# Substitutions in a minibinder against a Desulfitibacter anti-sigma factor antagonist

The starting design was an 87-residue helical minibinder that laid its second and third helices against an anti-sigma factor antagonist from Desulfitibacter. All structures and binding outcomes here were computed, and none was measured.

Target sequence: MVITIAGELDLRVADKLRTELDELINKNPGKDLILDFSNVNFIDSSGLGVLLGRYKKLHPSGTKIYIKEVQPQVKRVLELSGIMRLLKVTEQQMDI

Starting binder: PSPRARRDAARKAEIRAAFRREAATLRAVIERLRDGPNRELYREAKLMLFVAEDIIRYIQHLEVDSAEFFEENFSELFEKFLRRVDQ

Co-folded model of the target and the binder:
């Protein structure tokens, strides 16, 4: 199940993001989540907390969360938060 | 507030204090590096400070075990970073 997210993942949107992810999870039991971050340009601890909370919710059932197409600046924040220890994260590819 | 809520608030206050100490150290490191040649260490210090200050600001909105997760990971990276700055 691929979910496209865009913009800034901060306190303003954290509750809405949590609610929308939970609705999709409930409608698609047992399906892994692939979060497309190609248009995510910012994340803070509020957004990180939503991601961590969904990991904790899904981990006991073996359901996985992936984050793909992460911009470099957002990847560095994910690294410093420790979330990359729990979630598989792939970086946005640059044109050569 | 419940005994659990008081315990969680106290734990989050300890975590906030740890991040405040780390943020203060990072501010000093940033000043040392501001006009120096090592632009990667400078940028890394600035990013670590952003993460620490963000957590300090918004910790009341975090579950306590999320705050603990962030502090444990950050503390490890912070100590490794300081060793690189001091070499």
């Amino acid at each position: 199940m691929v979910i496209t997210i865009a913009g800034e993942l901060d306190l303003r949107v954290a509750d809405k993001l949590r609610t929308e992810l939970d609705e999709l999870i409930n409608k698609n039991p047992g399906k892994d989540l692939i979060l497309d971050f190609s248009n995510v340009n910012f994340i803070d601890s509020s957004g990180l907390g939503v991601l961590l909370g969904r990991y904790k919710k899904l981990h006991p059932s073996g359901t996985k969360i992936y984050i793909k197409e992460v911009q470099p600046q957002v990847k560095r924040v994910l690294e410093l938060s420790g979330i990359m220890r729990l979630l598989k994260v792939t970086e946005q590819q640059m044109d050569i | 507030p419940s005994p659990r809520a008081r315990r969680d608030a106290a734990r989050k206050a300890e975590i906030r204090a740890a991040f405040r100490r780390e943020a203060a150290t990072l501010r000093a490191v940033i000043e040392r590096l501001r006009d120096g040649p090592n632009r990667e260490l400078y940028r890394e210090a600035k990013l670590m400070l952003f993460v620490a200050e963000d957590i300090i600001r918004y910790i009341q909105h975090l579950e306590v075990d999320s705050a603990e997760f962030f502090e444990e990971n950050f503390s490890e990276l912070f100590e490794k970073f300081l060793r690189r700055v001091d070499q």

Target residues are labelled as such throughout, and all others belong to the binder. On helix 2, L47, M48 and V51 gathered around target L80, while D54 hydrogen-bonded to target S45. On helix 3, F69 and F70 covered a largely nonpolar patch around target L52, and D65 and E76 formed salt bridges with target K56 and R85, respectively.

Each mutant was made from the parent sequence, meaning the best design up to that point, and compared with it.

## L62R + F69W

L62, in the loop between the two helices, rested on target S45, and F69 lay against target L52, G82, I83 and L86. The prediction was that L62R + F69W weakened binding greatly.

No reliable bound structure emerged. The larger ring or the new charge may have been hard to accommodate, but the two could not be separated.

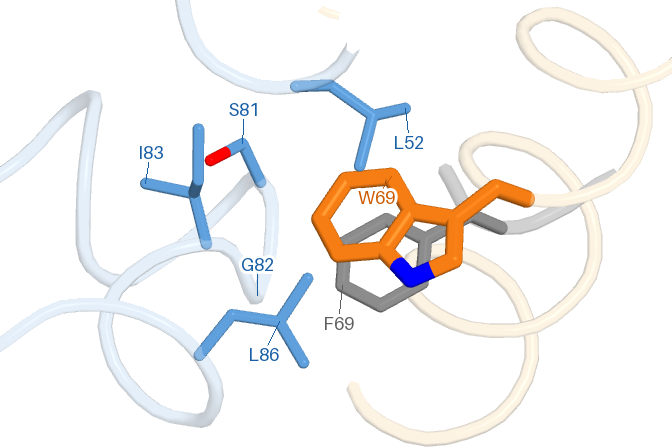
F69W near target L52, G82, I83 and L86, with the old side chain gray, the new one orange and target residues blue. Dashes in these pictures mark polar contacts in a single prediction; the description keeps to bonds found in a majority of the models.

## F50R + S66V

F50 leaned on target F42, while S66 only grazed target L52 and K56. Against the target, the F50R + S66V form was predicted to perform worse than the parent sequence.

R50 found no lasting partner, and V66 settled against target L52. That nonpolar contact may have been too little to offset trading an aromatic ring for a long, charged side chain.

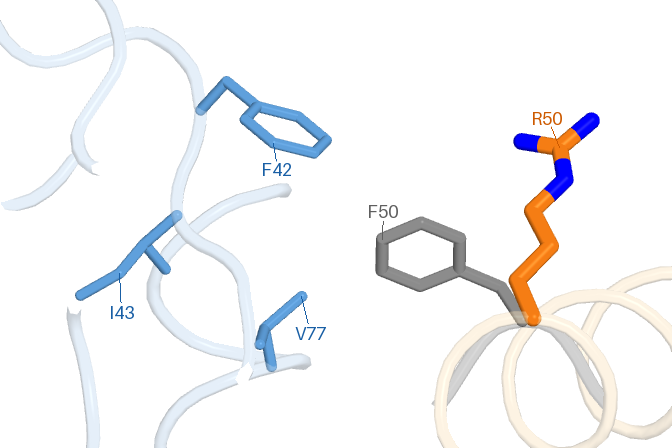
F50R with target F42, I43 and V77.

## F69M + F70I

Beside F69 and its nonpolar patch, F70 touched target L48, L52 and S81. With F69M + F70I, the modelled interaction was undermined.

M69 kept only target L86, and I70 lost target L48, although N73 gained a hydrogen bond to the backbone of target E79. The replacements probably covered the patch less completely than two flat rings.

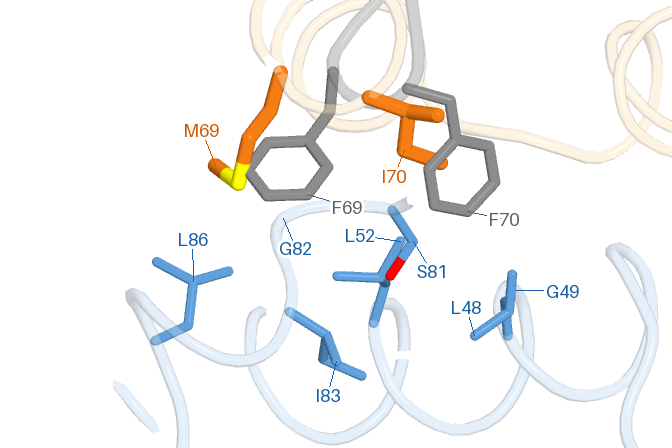
F69M + F70I with target L48, L52, S81, G82, I83 and L86.

## L62F + F74I

L62 contacted target S45, and F74, on helix 3, just brushed target L80. Compared with the parent sequence, L62F + F74I produced much looser predicted binding.

F62 still met target S45 and I74 reached target S81, but F70 lost target S81 and N73 lost target G82. Helix 3 may have been unseated slightly, though which substitution was responsible remained unclear.

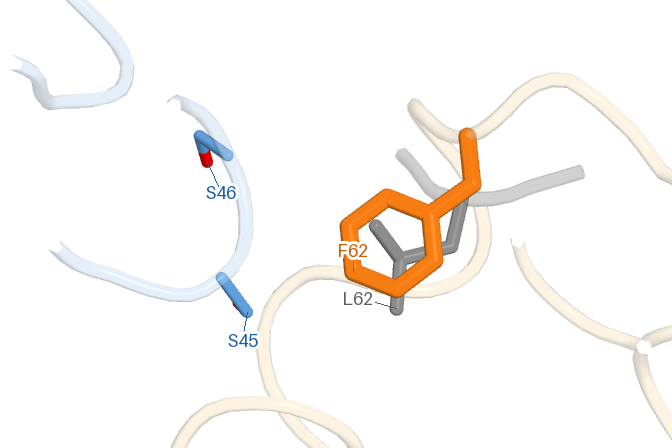
L62F with target S45 and S46.

## D54K + F74W

D54 hydrogen-bonded to the side chain and backbone of target S45, close to the like charge of target D44, while F74 had little target contact. With D54K + F74W engineered in, the binder was expected to be a far looser partner.

The complex could not be modelled with confidence. Lysine might have complemented target D44, but its side chain cannot accept hydrogen bonds as aspartate does. The bulk of tryptophan was an equally possible cause.

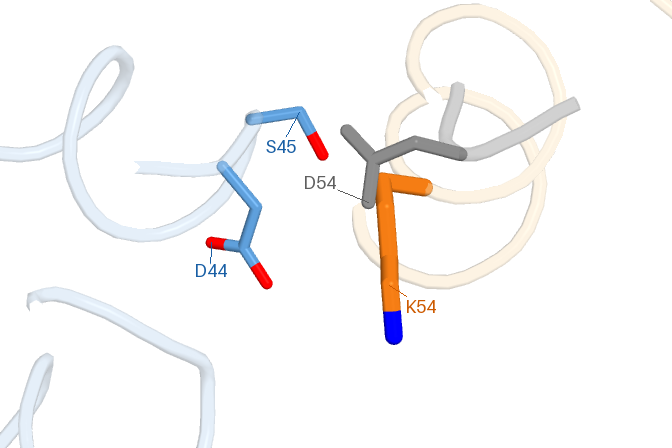
D54K with target D44 and S45.

## H61F + L77F

H61, on helix 2, touched target L11, and L77, on helix 3, touched target L80. Predicted binding under H61F + L77F was essentially preserved.

F61 made no consistent contact, while F77 spanned target E79 and L80. E44 gained a salt bridge to target R76 and S66 a hydrogen bond to target K56, but V51 lost target L80 and F69 lost target I83. Gains and losses apparently balanced.

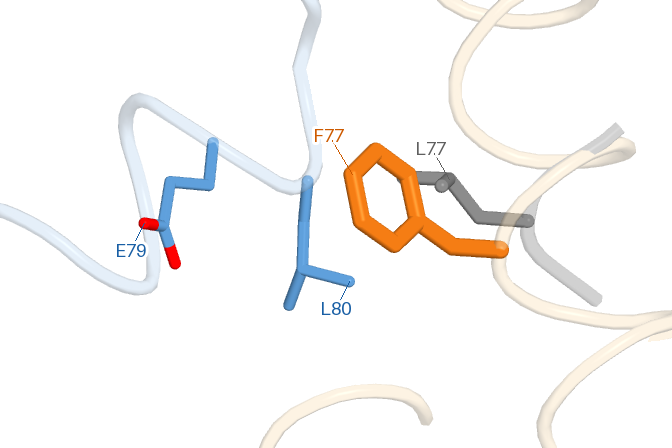
L77F with target E79 and L80.

## D54S + F69L

D54 was bonded to target S45, and F69 filled the patch between target L52 and L86. The expectation from the model was that D54S + F69L weakened binding.

S54 retained a hydrogen bond to target S45 through its own backbone. L69 no longer held the target steadily, and N73 lost its bond to target R85. Leucine's shorter reach was a plausible cause, though it was not tested alone.

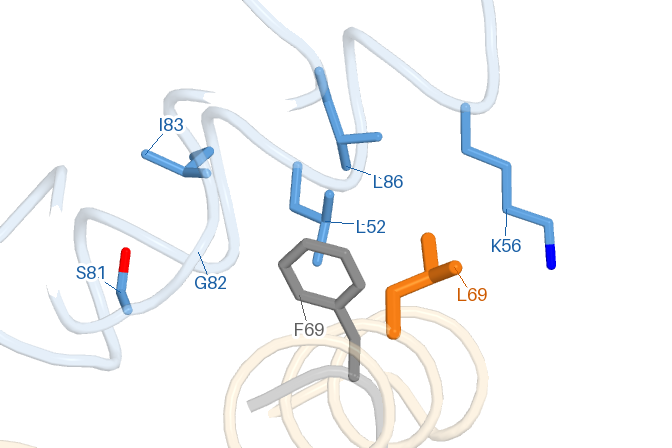
F69L with target L52, K56, G82, I83 and L86.

## R43K

R43, on helix 2, had no regular contact with the target. The R43K form was computed to perform on a par with the parent sequence.

K43 also stayed clear, so this exchange of positive side chains presumably went unnoticed at the interface. The starting design remained the parent sequence.

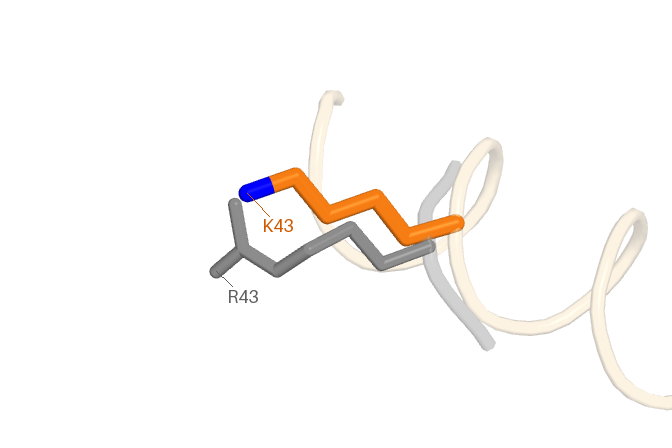
R43K, with no target residue near enough to draw.

## L77Q

L77 made a nonpolar contact with target L80. Owing to L77Q, the predicted interaction was reinforced, and this mutant became the parent sequence.

Q77 kept that contact and hydrogen-bonded to target R76. E44 formed a salt bridge with the same arginine, F74 made a backbone-to-backbone hydrogen bond with target L80, V51 moved from target L80 to V77, and F69 lost target I83.

Glutamine likely suited this spot because its methylenes could touch the leucine while its amide engaged the arginine. The E44 bridge had also appeared with H61F + L77F, so it seemed insufficient by itself.

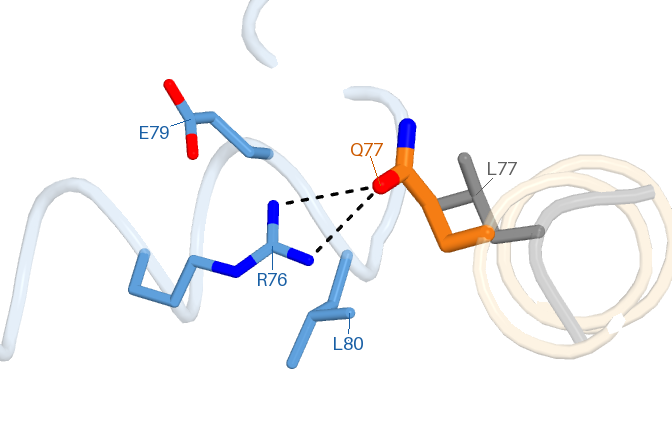
L77Q with target R76, E79 and L80.

## D65M

D65, on helix 3, formed a salt bridge with target K56. Relative to the parent sequence, D65M produced looser computed binding.

M65 scarcely reached the lysine, and the bond from Q77 to target R76 also disappeared. Removing the negative charge beside target K56 was the likeliest explanation.

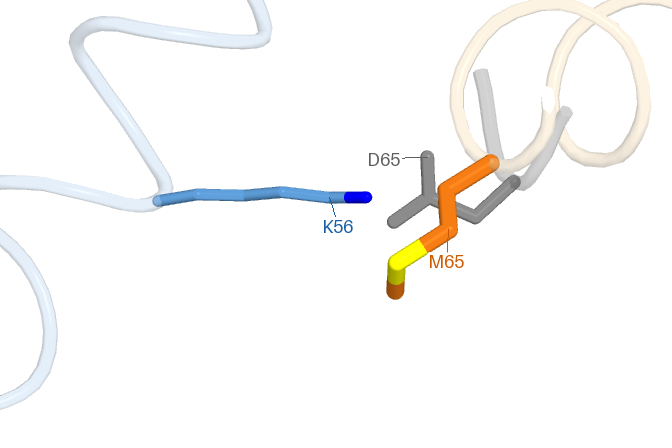
D65M with target K56.

## E44D + Y58N

On helix 2, E44 was paired with target R76, and Y58 rested on target L11. Carrying E44D + Y58N, the binder was predicted to be a tighter partner, and both substitutions were carried forward.

Binder D44 kept the salt bridge and also nestled against target R76, while N58 hydrogen-bonded to target S45. L47 left target L80 for target Q73 and V77, and R84 came near the like charge of target R76. The shorter side chains may have let helix 2 sit more snugly, but neither could be credited alone.

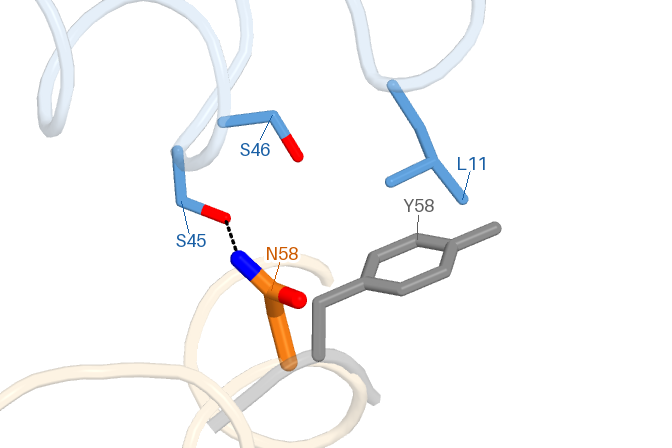
Y58N with target L11, S45 and S46.

## D54S

D54 still bonded to target S45 beside the negative charge of target D44. Modelled binding under D54S was about the same, and the parent sequence stayed.

S54 hydrogen-bonded to both the side chain and backbone of target S45, while I55 gained contact with that serine and F70 with target G49. Hydrogen bonding seemed to matter more here than charge. This also pointed to F69L in the earlier D54S + F69L loss, although the parent sequence had since changed.

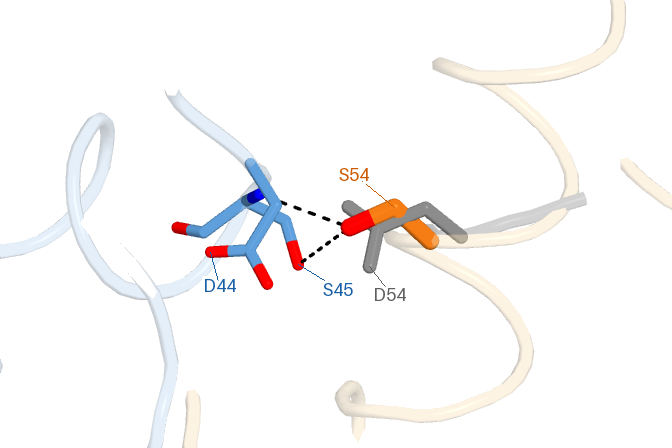
D54S with target D44 and S45.

## N73Y

N73, on helix 3, fitted against target S81 and G82 and hydrogen-bonded to target R85. The model suggested that N73Y weakened binding severely.

Y73 touched target L80, S81, G82 and R85 and bonded to the backbone of target E79. However, binder D44 lost its bridge to target R76, and L47 returned from target Q73 and V77 to L80. H61 met target L11, and V51 met target L80. The ring probably shifted the whole binder, at a cost its local contacts did not repay.

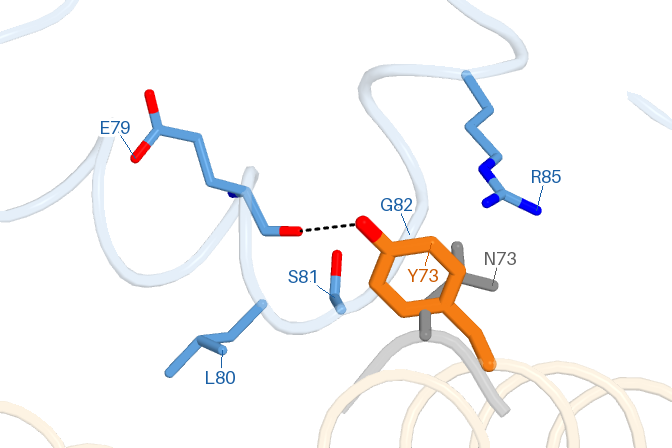
N73Y with target E79, L80, S81, G82 and R85.

## D54N

D54 lay against target D44 and S45. The D54N form was predicted to perform about as well as the parent sequence, and was not retained.

N54 kept the bonds to target S45 and added one to target D44, while L62 touched target S45. Relieving the like-charge pairing brought no clear benefit, suggesting that it had cost little.

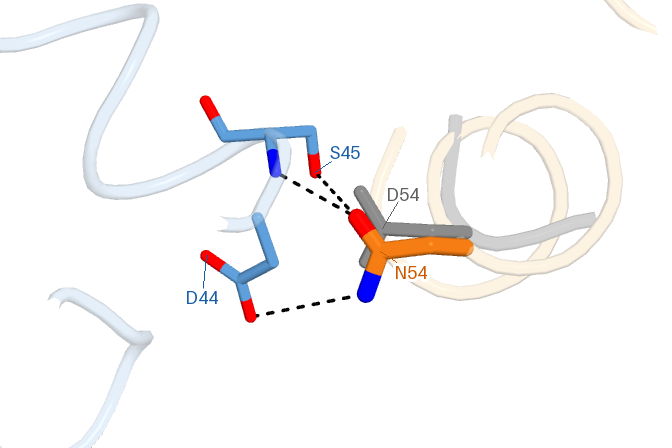
D54N with target D44 and S45.

## E76D

E76, on helix 3, formed a salt bridge with target R85. With E76D, the computed interaction was largely undisturbed, and the parent sequence stayed.

The shorter D76 lost the bridge, while N58 gained a hydrogen bond to target S46. Either the bridge contributed little or the new bond compensated.

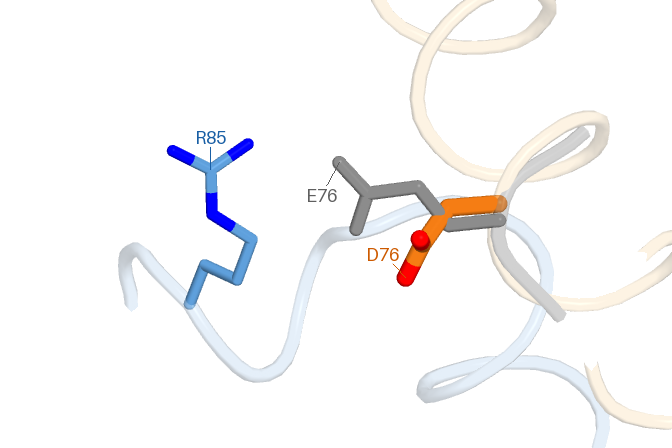
E76D with target R85.

## N73D

N73 offered a neutral amide to target S81, G82 and R85. Compared with the parent sequence, N73D produced far looser predicted binding.

D73 formed a salt bridge with target R85 and a hydrogen bond to the backbone of target G82, but left target S81. As with N73Y, L47 and V51 touched target L80, H61 met target L11, and L47 lost target Q73 and V77. V51 lost target V77 too. Since aspartate matches asparagine in size, the site seemed to require both compactness and a neutral amide.

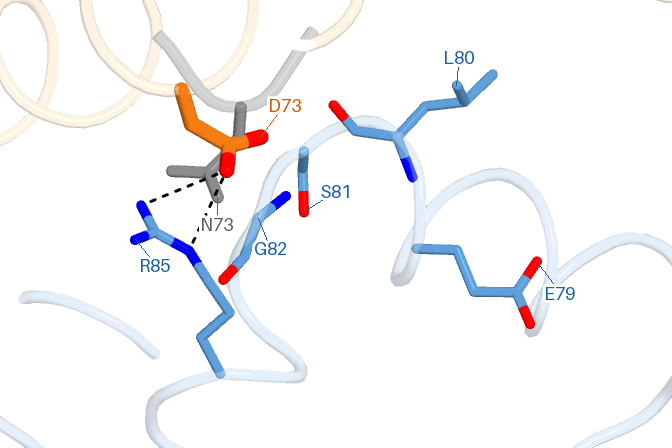
N73D with target E79, L80, S81, G82 and R85.

## F50Q + S66D

F50 lay on target F42, and S66 sat at the fringe of target L52 and K56. With F50Q + S66D built in, the binder was expected to be a tighter partner, and this mutant became the parent sequence.

Q50 only skimmed target F42, while D66 pressed against target L52 and formed a salt bridge with target K56. The bridge was a plausible source of the gain, though it was not isolated. The ring at position 50 appeared dispensable here, so its loss alone might not explain F50R + S66V.

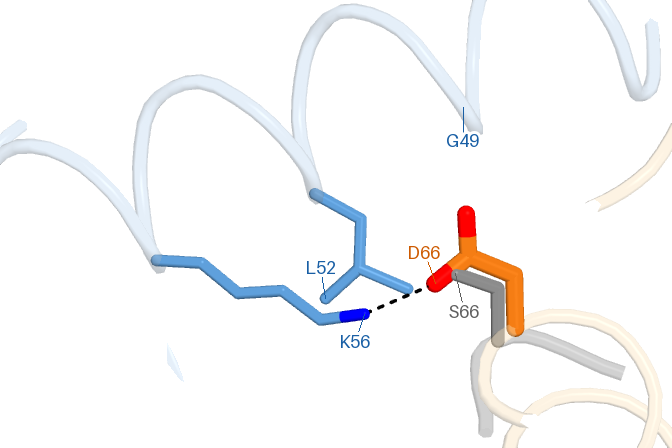
S66D with target G49, L52 and K56.

## D54N + F70L

D54 bonded to target S45, and F70 touched target L48, L52 and S81. Predicted binding under D54N + F70L was roughly preserved, and neither substitution was kept.

N54 maintained the bonds to target S45, and L70 held target L52 and S81 while losing L48. That contact seemed expendable, hinting that F69M had been the costlier part of F69M + F70I.

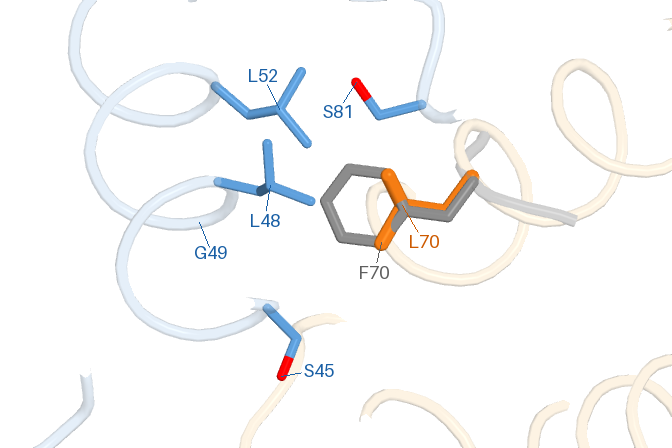
F70L with target S45, L48, G49, L52 and S81.

## The best design and what the predictions favored

The best design carried E44D + F50Q + Y58N + S66D + L77Q and was predicted to bind far better than the start, with a confidently modelled interface.

Final binder: PSPRARRDAARKAEIRAAFRREAATLRAVIERLRDGPNRELYRDAKLMLQVAEDIIRNIQHLEVDDAEFFEENFSEQFEKFLRRVDQ

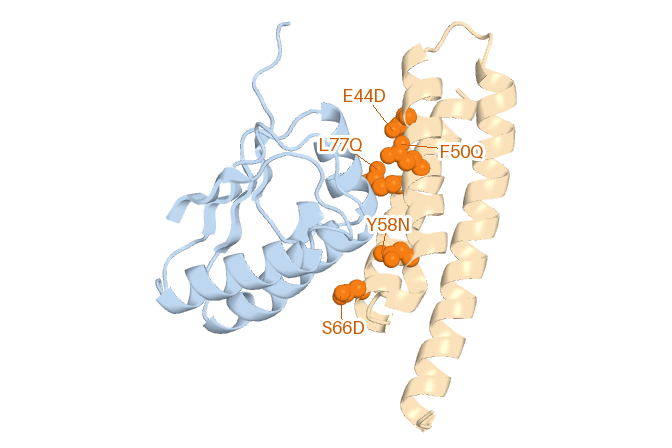
The final complex, with the target pale blue, the binder pale orange and side chains that differ from the start as orange spheres.

The predictions favored a nonpolar center bordered by well-placed polar groups. L47, M48 and V51 covered the target's V77 and L80 region, while F69 and F70 covered the patch around target L52. Phenylalanine was preferred at position 69, where every replacement fared worse, though always alongside another substitution. Position 70 tolerated leucine.

Around that center, the models favored an acid at position 44 and glutamine at 77 for target R76, and acids at 65 and 66 near target K56, with D66 holding the final salt bridge. Target S45 suited small hydrogen-bonding side chains: aspartate, serine or asparagine at 54, and asparagine at 58. Position 73 called for asparagine against target S81, G82 and R85.

The changes to avoid, by these predictions, were bulk or negative charge at 73 and removal of the acid at 65. Paired substitutions involving L62, F74 or lysine at 54 also fared very poorly, although individual blame was unresolved. An added contact or salt bridge did not ensure better predicted binding when the rest of the interface shifted with it.